Side-chain swaps in a minibinder against a Prevotellaceae hexapeptide transferase

The target is transferase hexapeptide (six repeat-containing protein) from Prevotellaceae.

Target sequence: MSRIINYFFIRIYTLFLRPRFAHLGKGTHIGWKALRLKGLQYISVGDKTFIASGAQLTAWDSHNGNRYNPSITIGNCCAIRENCHITAINCIAIGNHLLTGTNVLITDNSHGQSIREHMSMPFTERPLYSKGPVAIGNNVWLGNNVCVMPGVTIGDGAIIGANSVVTHNIPAYAVAAGIPAKVIKQL

Starting minibinder: DDDDDAGRTPEQRAARRQAKAELEEIRESYERNGGSLTRADRERFLRVMQRLHEHGYIDDEFWDQVKAS

Computed backbone of the complex, before any changes:
């Protein structure tokens, strides 16, 4: 009984959000009560993907007078758990069959560059900066509390252990973990 | 809430806004009660879904599933 009611909440919430997205595929659902939704017209999601409650999906086309051309693409059959944050000013591309744990961060940007010349400006006044796009392949598993940092490519079939911070590319079919994440096994 | 209701009447848009607000209240009660609805909230939920059906936001198949639950 309670499970069926939650299913109806999710379906209605998704129905109200669908026209705002660039694309939401068939059978894709967005969990109730997203925390922050920005730039949905730059966000495309494939078929049969579920994005659980508490999501932050933000694509910024402007910030502090600066302009960006963001895109976020999420493929088919992804399961993105509660409280995940996906934020772009540049490009985040996610393939099919991504599985995340809770509280995952995927970002292509930060407040300013990490260079001495910018340290005299308050961070809130600096332009957002992207070191590079983020690409996540097919059949990837990200554990709870994983952070995927700007400029990272994660290859098909990779597994990232919980609480890891991914600052460098991860090869296809690798198992990586840690802060920063390091490959610990090649499958 | 804005504008993604293109082709909808003002009455349909008002029904959507009211339904959204009521569904948020019911969901909050559901969470406070550990993932269950009181009888009163279940009845309120059915009335909200009926109004959404009447204003064209949910189709007959979806409404039938709601009624069968």
């Amino acid at each position: 009984m309670s499970r069926i009611i939650n299913y109806f909440f999710i379906r209605i919430y998704t129905l109200f959000l669908r026209p705002r997205f660039a694309h939401l595929g068939k059978g894709t659902h967005i969990g109730w009560k997203a925390l922050r939704l920005k730039g949905l017209q730059y966000i495309s999601v494939g078929d049969k993907t579920f994005i659980a409650s508490g999501a932050q999906l933000t694509a910024w086309d402007s910030h502090n007078g600066n302009r960006y051309n963001p895109s976020i693409t999420i493929g088919n059959c992804c399961a993105i758990r509660e409280n995940c944050h996906i934020t772009a000013i540049n490009c985040i591309a996610i393939g099919n069959h991504l599985l995340t744990g809770t509280n995952v961060l995927i970002t292509d940007n930060s407040h300013g560059q990490s260079i001495r010349e910018h340290m005299s400006m308050p961070f809130t006044e600096r332009p957002l900066y992207s070191k590079g796009p983020v690409a996540i392949g097919n059949n990837v598993w990200l554990g709870n509390n994983v952070c995927v940092m700007p400029g990272v490519t994660i290859g098909d079939g990779a597994i990232i252990g919980a609480n890891s911070v991914v600052t460098h590319n991860i090869p296809a079919y690798a198992v990586a973990a840690g802060i920063p994440a390091k490959v610990i096994k090649q499958l | 809430d804005d504008d993604d209701d293109a082709g909808r009447t003002p009455e349909q848009r008002a029904a959507r806004r009211q339904a959204k607000a009521e569904l948020e209240e019911i969901r909050e009660s559901y969470e406070r009660n550990g993932g269950s609805l009181t009888r009163a909230d279940r009845e309120r939920f059915l009335r909200v879904m009926q109004r959404l059906h009447e204003h064209g936001y949910i189709d007959d198949e979806f409404w039938d599933q709601v009624k069968a639950s």

Every structure and binding outcome described here comes from computational prediction rather than measurement.

The swap p.Tyr30Phe in the binder, compared with the starting design, produces tighter predicted binding. In helix 1, the tyrosine hydrogen-bonds to the backbone of target Ser2, whereas phenylalanine lies against target Ser2, Ile5 and Phe9. Nonpolar packing seems to be worth more here than the hydrogen bond. This variant becomes the incumbent, the design on which further swaps are made.

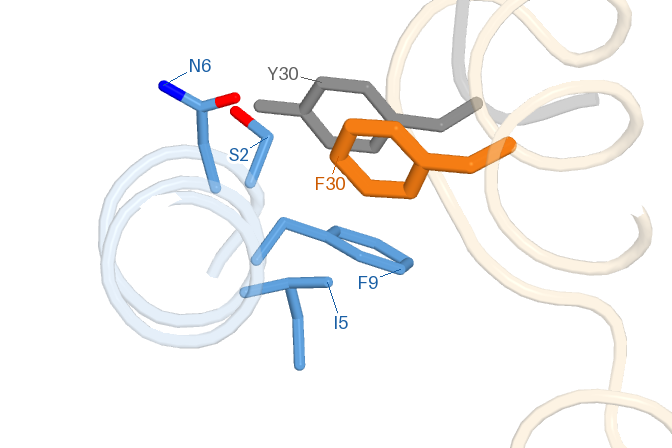
The p.Tyr30Phe swap, with the old side chain gray, the new one orange, and target Ser2, Ile5, Asn6 and Phe9 blue. Each close-up shows one of several predicted models, with close polar atoms joined by dashes; only those that persist from model to model count as bonds in the text.

If p.Phe45Tyr is engineered into the incumbent, the target is expected to find it a far looser partner. Binder Phe45, in helix 2, rests against target Phe8 and Phe9, and with tyrosine there is no reliably predicted complex. The added hydroxyl probably lacks either room or a polar partner among those rings.

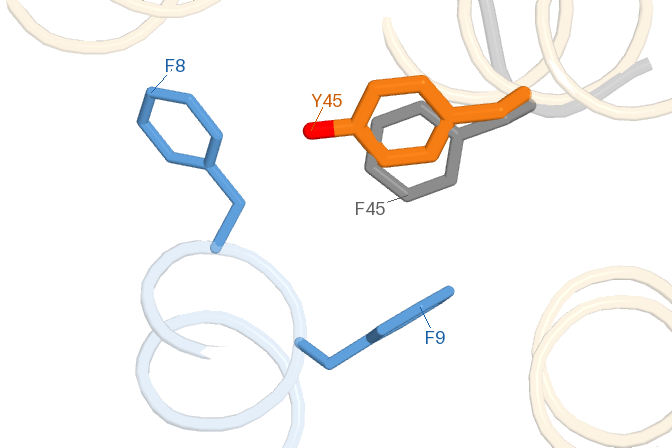
The p.Phe45Tyr swap beside target Phe8 and Phe9.

With p.Asp4Ser, p.Ile26Tyr, p.Arg27Met and p.Gln65Leu, predicted binding comes out far weaker than for the incumbent. Beforehand, binder Asp4 in the opening loop touches target Pro19, and Ile26 in helix 1 meets target Phe9. Binder Arg27 lies along target Phe9 and Trp32 and hydrogen-bonds to target Asn6, while Gln65 in helix 3 touches target Phe8 and hydrogen-bonds to target Arg11. The variant cannot be placed with confidence, so crowding and lost hydrogen bonds are only possible explanations.

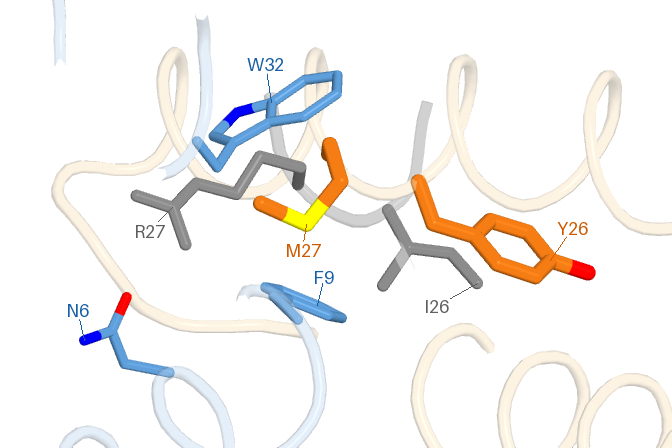
The p.Arg27Met and p.Ile26Tyr swaps with target Asn6, Phe9 and Trp32.

Compared with the incumbent, p.Leu37Ser produces looser modelled binding. The leucine, in the loop after the binder's first helix, covers target Ile5, while serine only grazes target Met1, Ser2 and Ile5. Binder Arg42 picks up a contact with target Ile5, but binder Ser69 leaves target Phe8. A small polar side chain appears to be poor cover for this greasy spot.

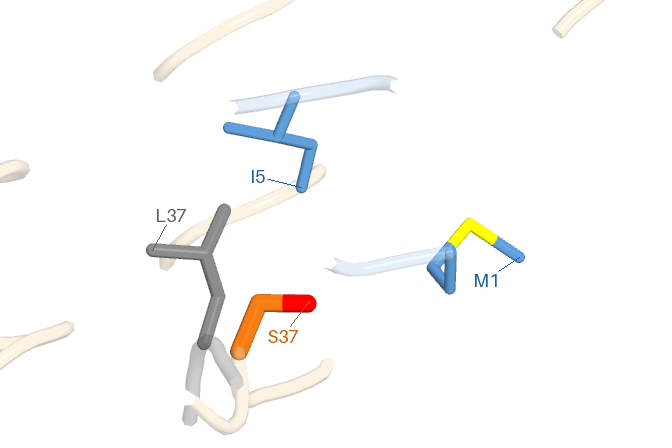
The p.Leu37Ser swap near target Met1 and Ile5.

If p.Arg16Asp, p.Leu23Arg, p.Glu24Tyr and p.Leu37Tyr go in together, the binder is predicted to be a much looser partner. In the incumbent's first helix, Arg16 contacts target Phe16, Leu23 contacts target Ile12 and Trp32, and Glu24 also meets that tryptophan; the loop's Leu37 covers target Ile5. No dependable arrangement emerges for the variant. Putting a charge into the nonpolar surroundings of binder position 23 is a plausible cause, though the swaps cannot be separated.

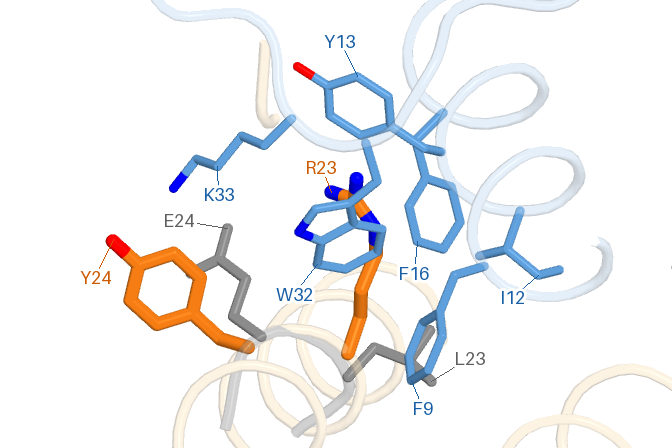
The p.Leu23Arg and p.Glu24Tyr swaps, laid onto the earlier design's pose, with target Phe9, Ile12, Tyr13, Phe16, Trp32 and Lys33.

With p.Arg27His and p.Ser69Ala, computed binding comes out stronger than for the incumbent. Histidine keeps the arginine's packing against target Phe9 and Trp32, but hydrogen-bonds to that tryptophan instead of target Asn6, which binder Phe30 now touches. At the binder's C-terminus, alanine sits against target Phe8 as serine did. A compact ring that can hydrogen-bond plausibly suits the aromatic patch, but either swap could be responsible. Both carry forward.

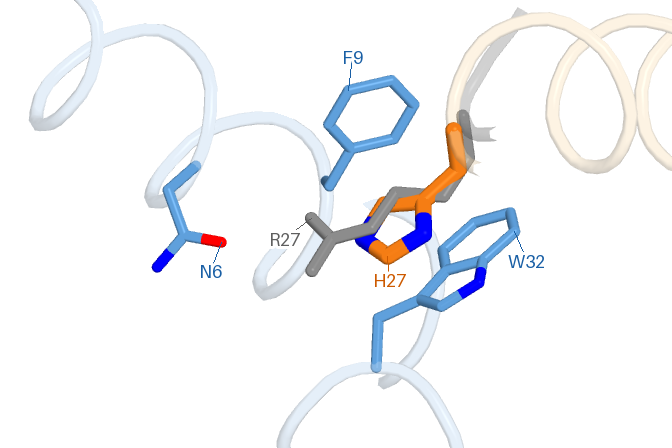
The p.Arg27His swap with target Asn6, Phe9 and Trp32.

The pair p.Leu23Phe and p.Ile26Thr, set against the new incumbent, produces far looser predicted binding. At binder position 23, phenylalanine retains target Phe9 and Ile12 and reaches target Tyr13 and Phe16, but gives up target Trp32. The threonine still touches target Phe9, with less nonpolar surface to offer. Binder Glu24 also loses its salt bridge to target Lys33, and binder Gln65 its packing on target Phe8. The larger ring may shift how the binder sits; its new neighbours evidently do not rescue the pair.

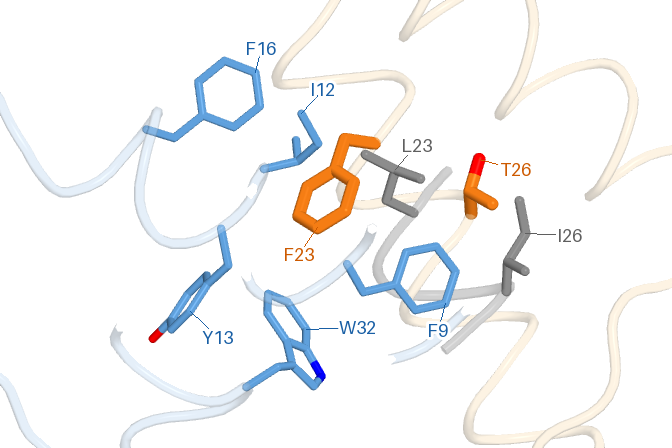
The p.Leu23Phe and p.Ile26Thr swaps among target Phe9, Ile12, Tyr13, Phe16 and Trp32.

If p.Phe30Met and p.Phe62Tyr are introduced, the target is expected to find the binder a far looser partner. Binder Phe30 spans target Ser2, Ile5, Asn6 and Phe9, of which methionine keeps only Phe9. In helix 3, binder Phe62 lies against target Phe8, Arg11 and Ile12; tyrosine gains a hydrogen bond to the backbone of target Phe8 but loses target Ile12. Both swaps thin the hydrophobic packing, which likely outweighs the new bond.

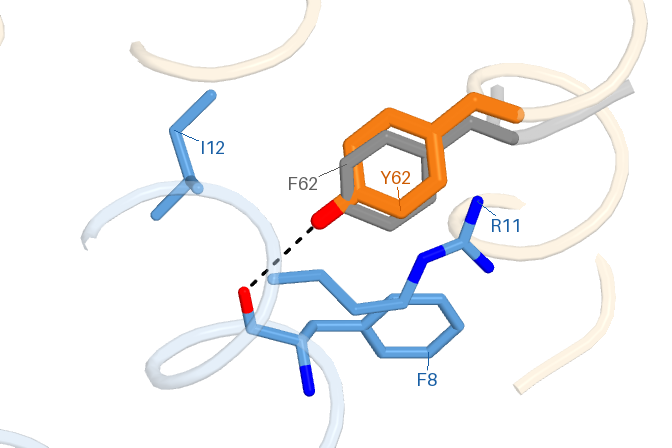
The p.Phe62Tyr swap with target Phe8, Arg11 and Ile12.

With p.Gln65Glu, predicted binding comes out about equal to the incumbent's. The side chain stays against target Phe8, and its hydrogen bond to target Arg11 becomes a salt bridge. The cost of taking water away from the charges may cancel their attraction. The incumbent keeps its glutamine.

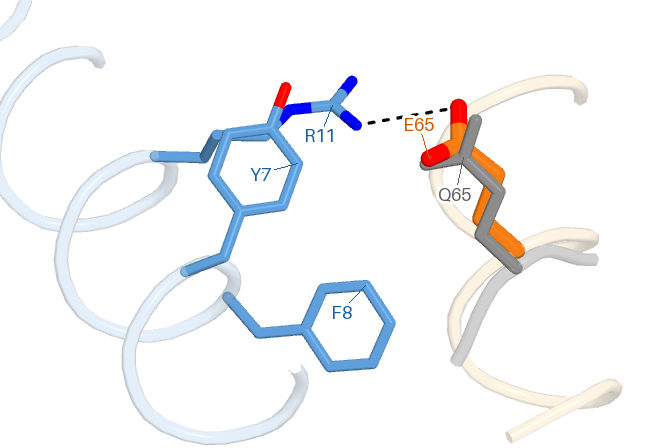
The p.Gln65Glu swap with target Tyr7, Phe8 and Arg11.

Relative to the incumbent, p.His27Asn with p.Phe45Asn produces much looser computed binding. The histidine ring had faced target Phe9 and Trp32, and the phenylalanine ring target Phe8 and Phe9. The variant has no trustworthy placement to inspect, but small polar amides are presumably poor substitutes against so aromatic a surface.

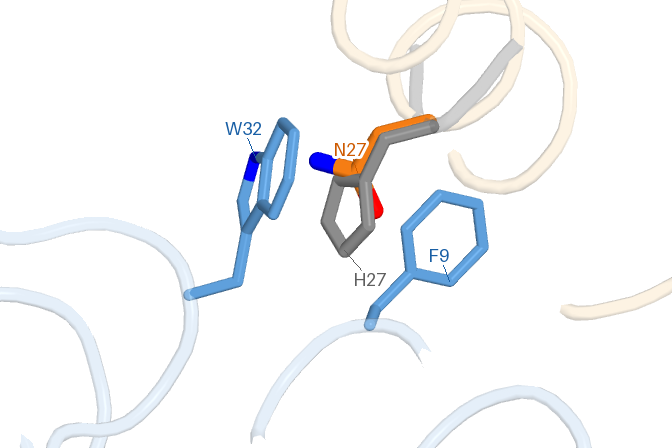
The p.His27Asn swap, laid onto the earlier design's pose, with target Phe9 and Trp32.

If p.Asp5Glu, p.Ala14Glu, p.Lys20Ala and p.His55Asn are engineered in, the target is predicted to find the binder a tighter partner. In helix 1, Ala20 touches target Phe16 as the lysine did. Glu5, in the binder's opening loop, just brushes target Pro19, where aspartate made no lasting contact, and binder positions 14 and 55, in helices 1 and 2, make none before or after. Elsewhere, binder Leu23 gains target Phe16, binder Phe62 gains target Leu15, and binder Ala69 gains target Ile4, while binder Asp4 leaves target Pro19. Trimming the lysine might let the hydrophobic faces settle closer, but no variant tests that alone. All four swaps enter the incumbent.

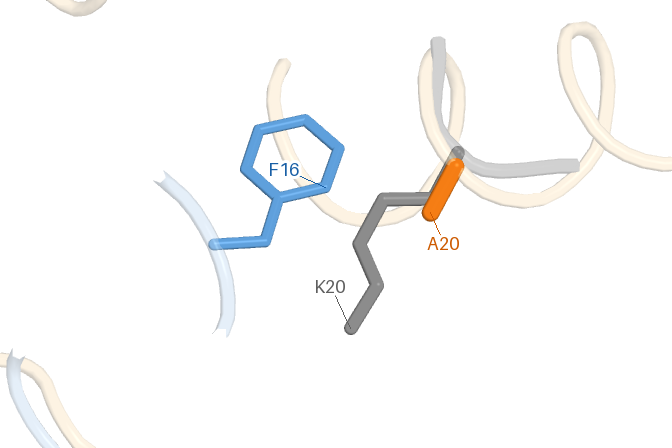
The p.Lys20Ala swap beside target Phe16.

The combination of p.His27Met, p.Phe30His, p.Leu52Phe and p.Phe62His produces far looser modelled binding than this incumbent. It removes binder His27's hydrogen bond to target Trp32 and enlarges binder Leu52, which sits in helix 2 against target Ile12 and Phe16. It also puts polar rings where the binder's phenylalanines covered target Ile5, Phe8, Phe9, Ile12 and Leu15. Any of these could hurt, and without a credible model of the complex the contacts cannot say which.

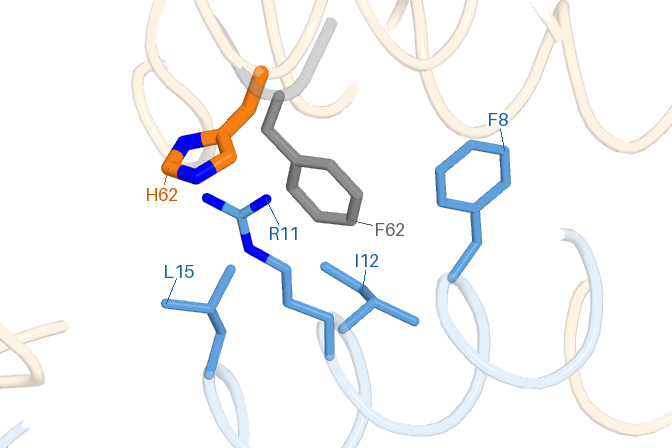
The p.Phe62His swap, laid onto the earlier design's pose, with target Phe8, Arg11, Ile12 and Leu15.

With p.Phe45Val, predicted binding comes out far weaker than for the incumbent. The ring against target Phe8 and Phe9 is gone, and the binder no longer docks convincingly. Valine is nonpolar but short, and its branching suits a helix less well. Taken with the tyrosine and asparagine variants, this suggests that the site needs both the shape and the nonpolar character of phenylalanine.

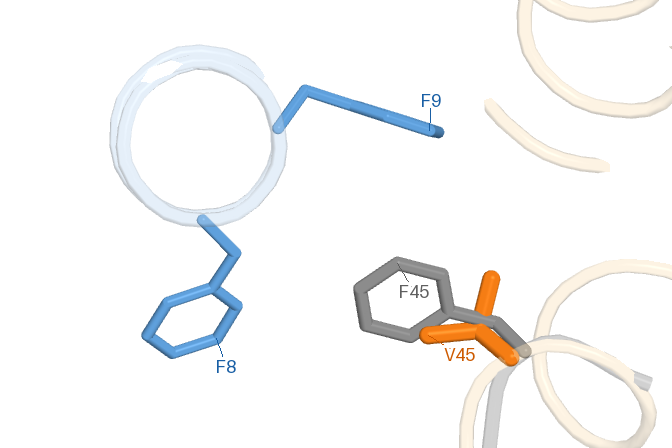
The p.Phe45Val swap, laid onto the earlier design's pose, with target Phe8 and Phe9.

If p.Leu23Ile is built into the incumbent, the target is expected to find it a looser partner. Isoleucine keeps target Phe9, Ile12 and Trp32 but no longer reaches target Phe16, and binder Phe62 loses target Leu15. Since the two side chains are isomers, the difference probably lies in where they branch.

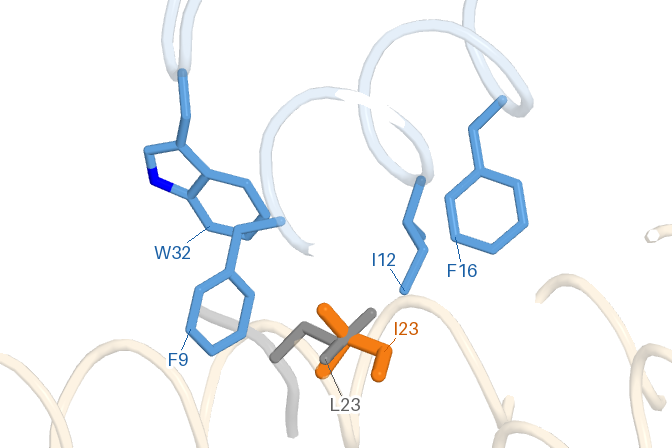
The p.Leu23Ile swap among target Phe9, Ile12, Phe16 and Trp32.

With p.Asp3Asn, p.Glu5Trp, p.Ala20Asn and p.His27Asn, computed binding comes out much weaker than for the incumbent. In the binder's opening loop, Asp3 loses the charge behind its salt bridge to target Arg20, and a bulky ring replaces the glutamate that skimmed target Pro19. In helix 1, amides replace the alanine against target Phe16 and the histidine against target Phe9 and Trp32. The variant's position on the target is uncertain. Both variants containing p.His27Asn fare badly, though neither isolates it.

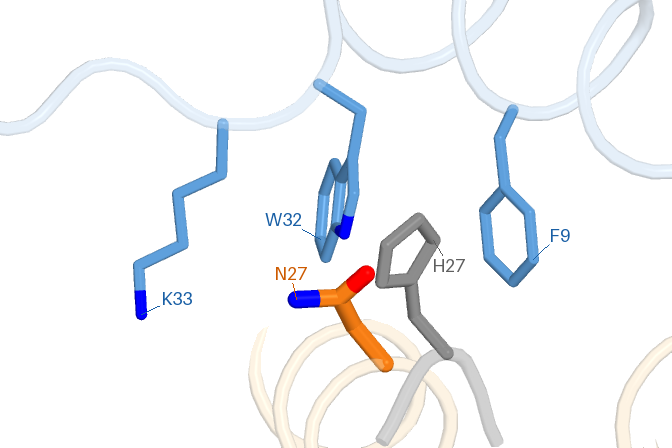
The p.His27Asn swap with target Phe9, Trp32 and Lys33.

The best design overall carries p.Asp5Glu, p.Ala14Glu, p.Lys20Ala, p.Arg27His, p.Tyr30Phe, p.His55Asn and p.Ser69Ala. Its interface is confidently modelled, and its predicted binding is far stronger than that of the starting design.

Final sequence: DDDDEAGRTPEQREARRQAAAELEEIHESFERNGGSLTRADRERFLRVMQRLHENGYIDDEFWDQVKAA

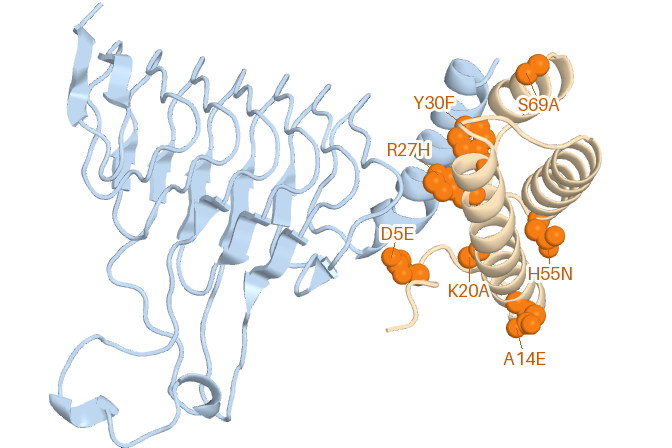
The whole final complex, with the target pale blue, the binder pale orange, and side chains that differ from the start as orange spheres.

The predictions favor a binder that closely covers the hydrophobic face of the target's N-terminal helix, chiefly Ile5, Phe8, Phe9, Ile12 and Phe16, together with Trp32 in a target loop. On the binder, single swaps support phenylalanine at 30 and 45 and leucine at 23 and 37. Combined swaps, which are weaker evidence, favor aliphatic Ile26 and Leu52, aromatic Phe62, a small Ala20, and a His27 that both packs and hydrogen-bonds. Around this core, binder Asp3 and Glu24 pair with target Arg20 and Lys33, and either glutamine or glutamate at binder position 65 serves target Arg11.

The predictions argue against adding hydroxyls to the core rings, shrinking the hydrophobic side chains or making them polar, and altering the leucine's shape at binder position 23. On this surface they favor well-fitted nonpolar packing over an extra hydrogen bond or salt bridge.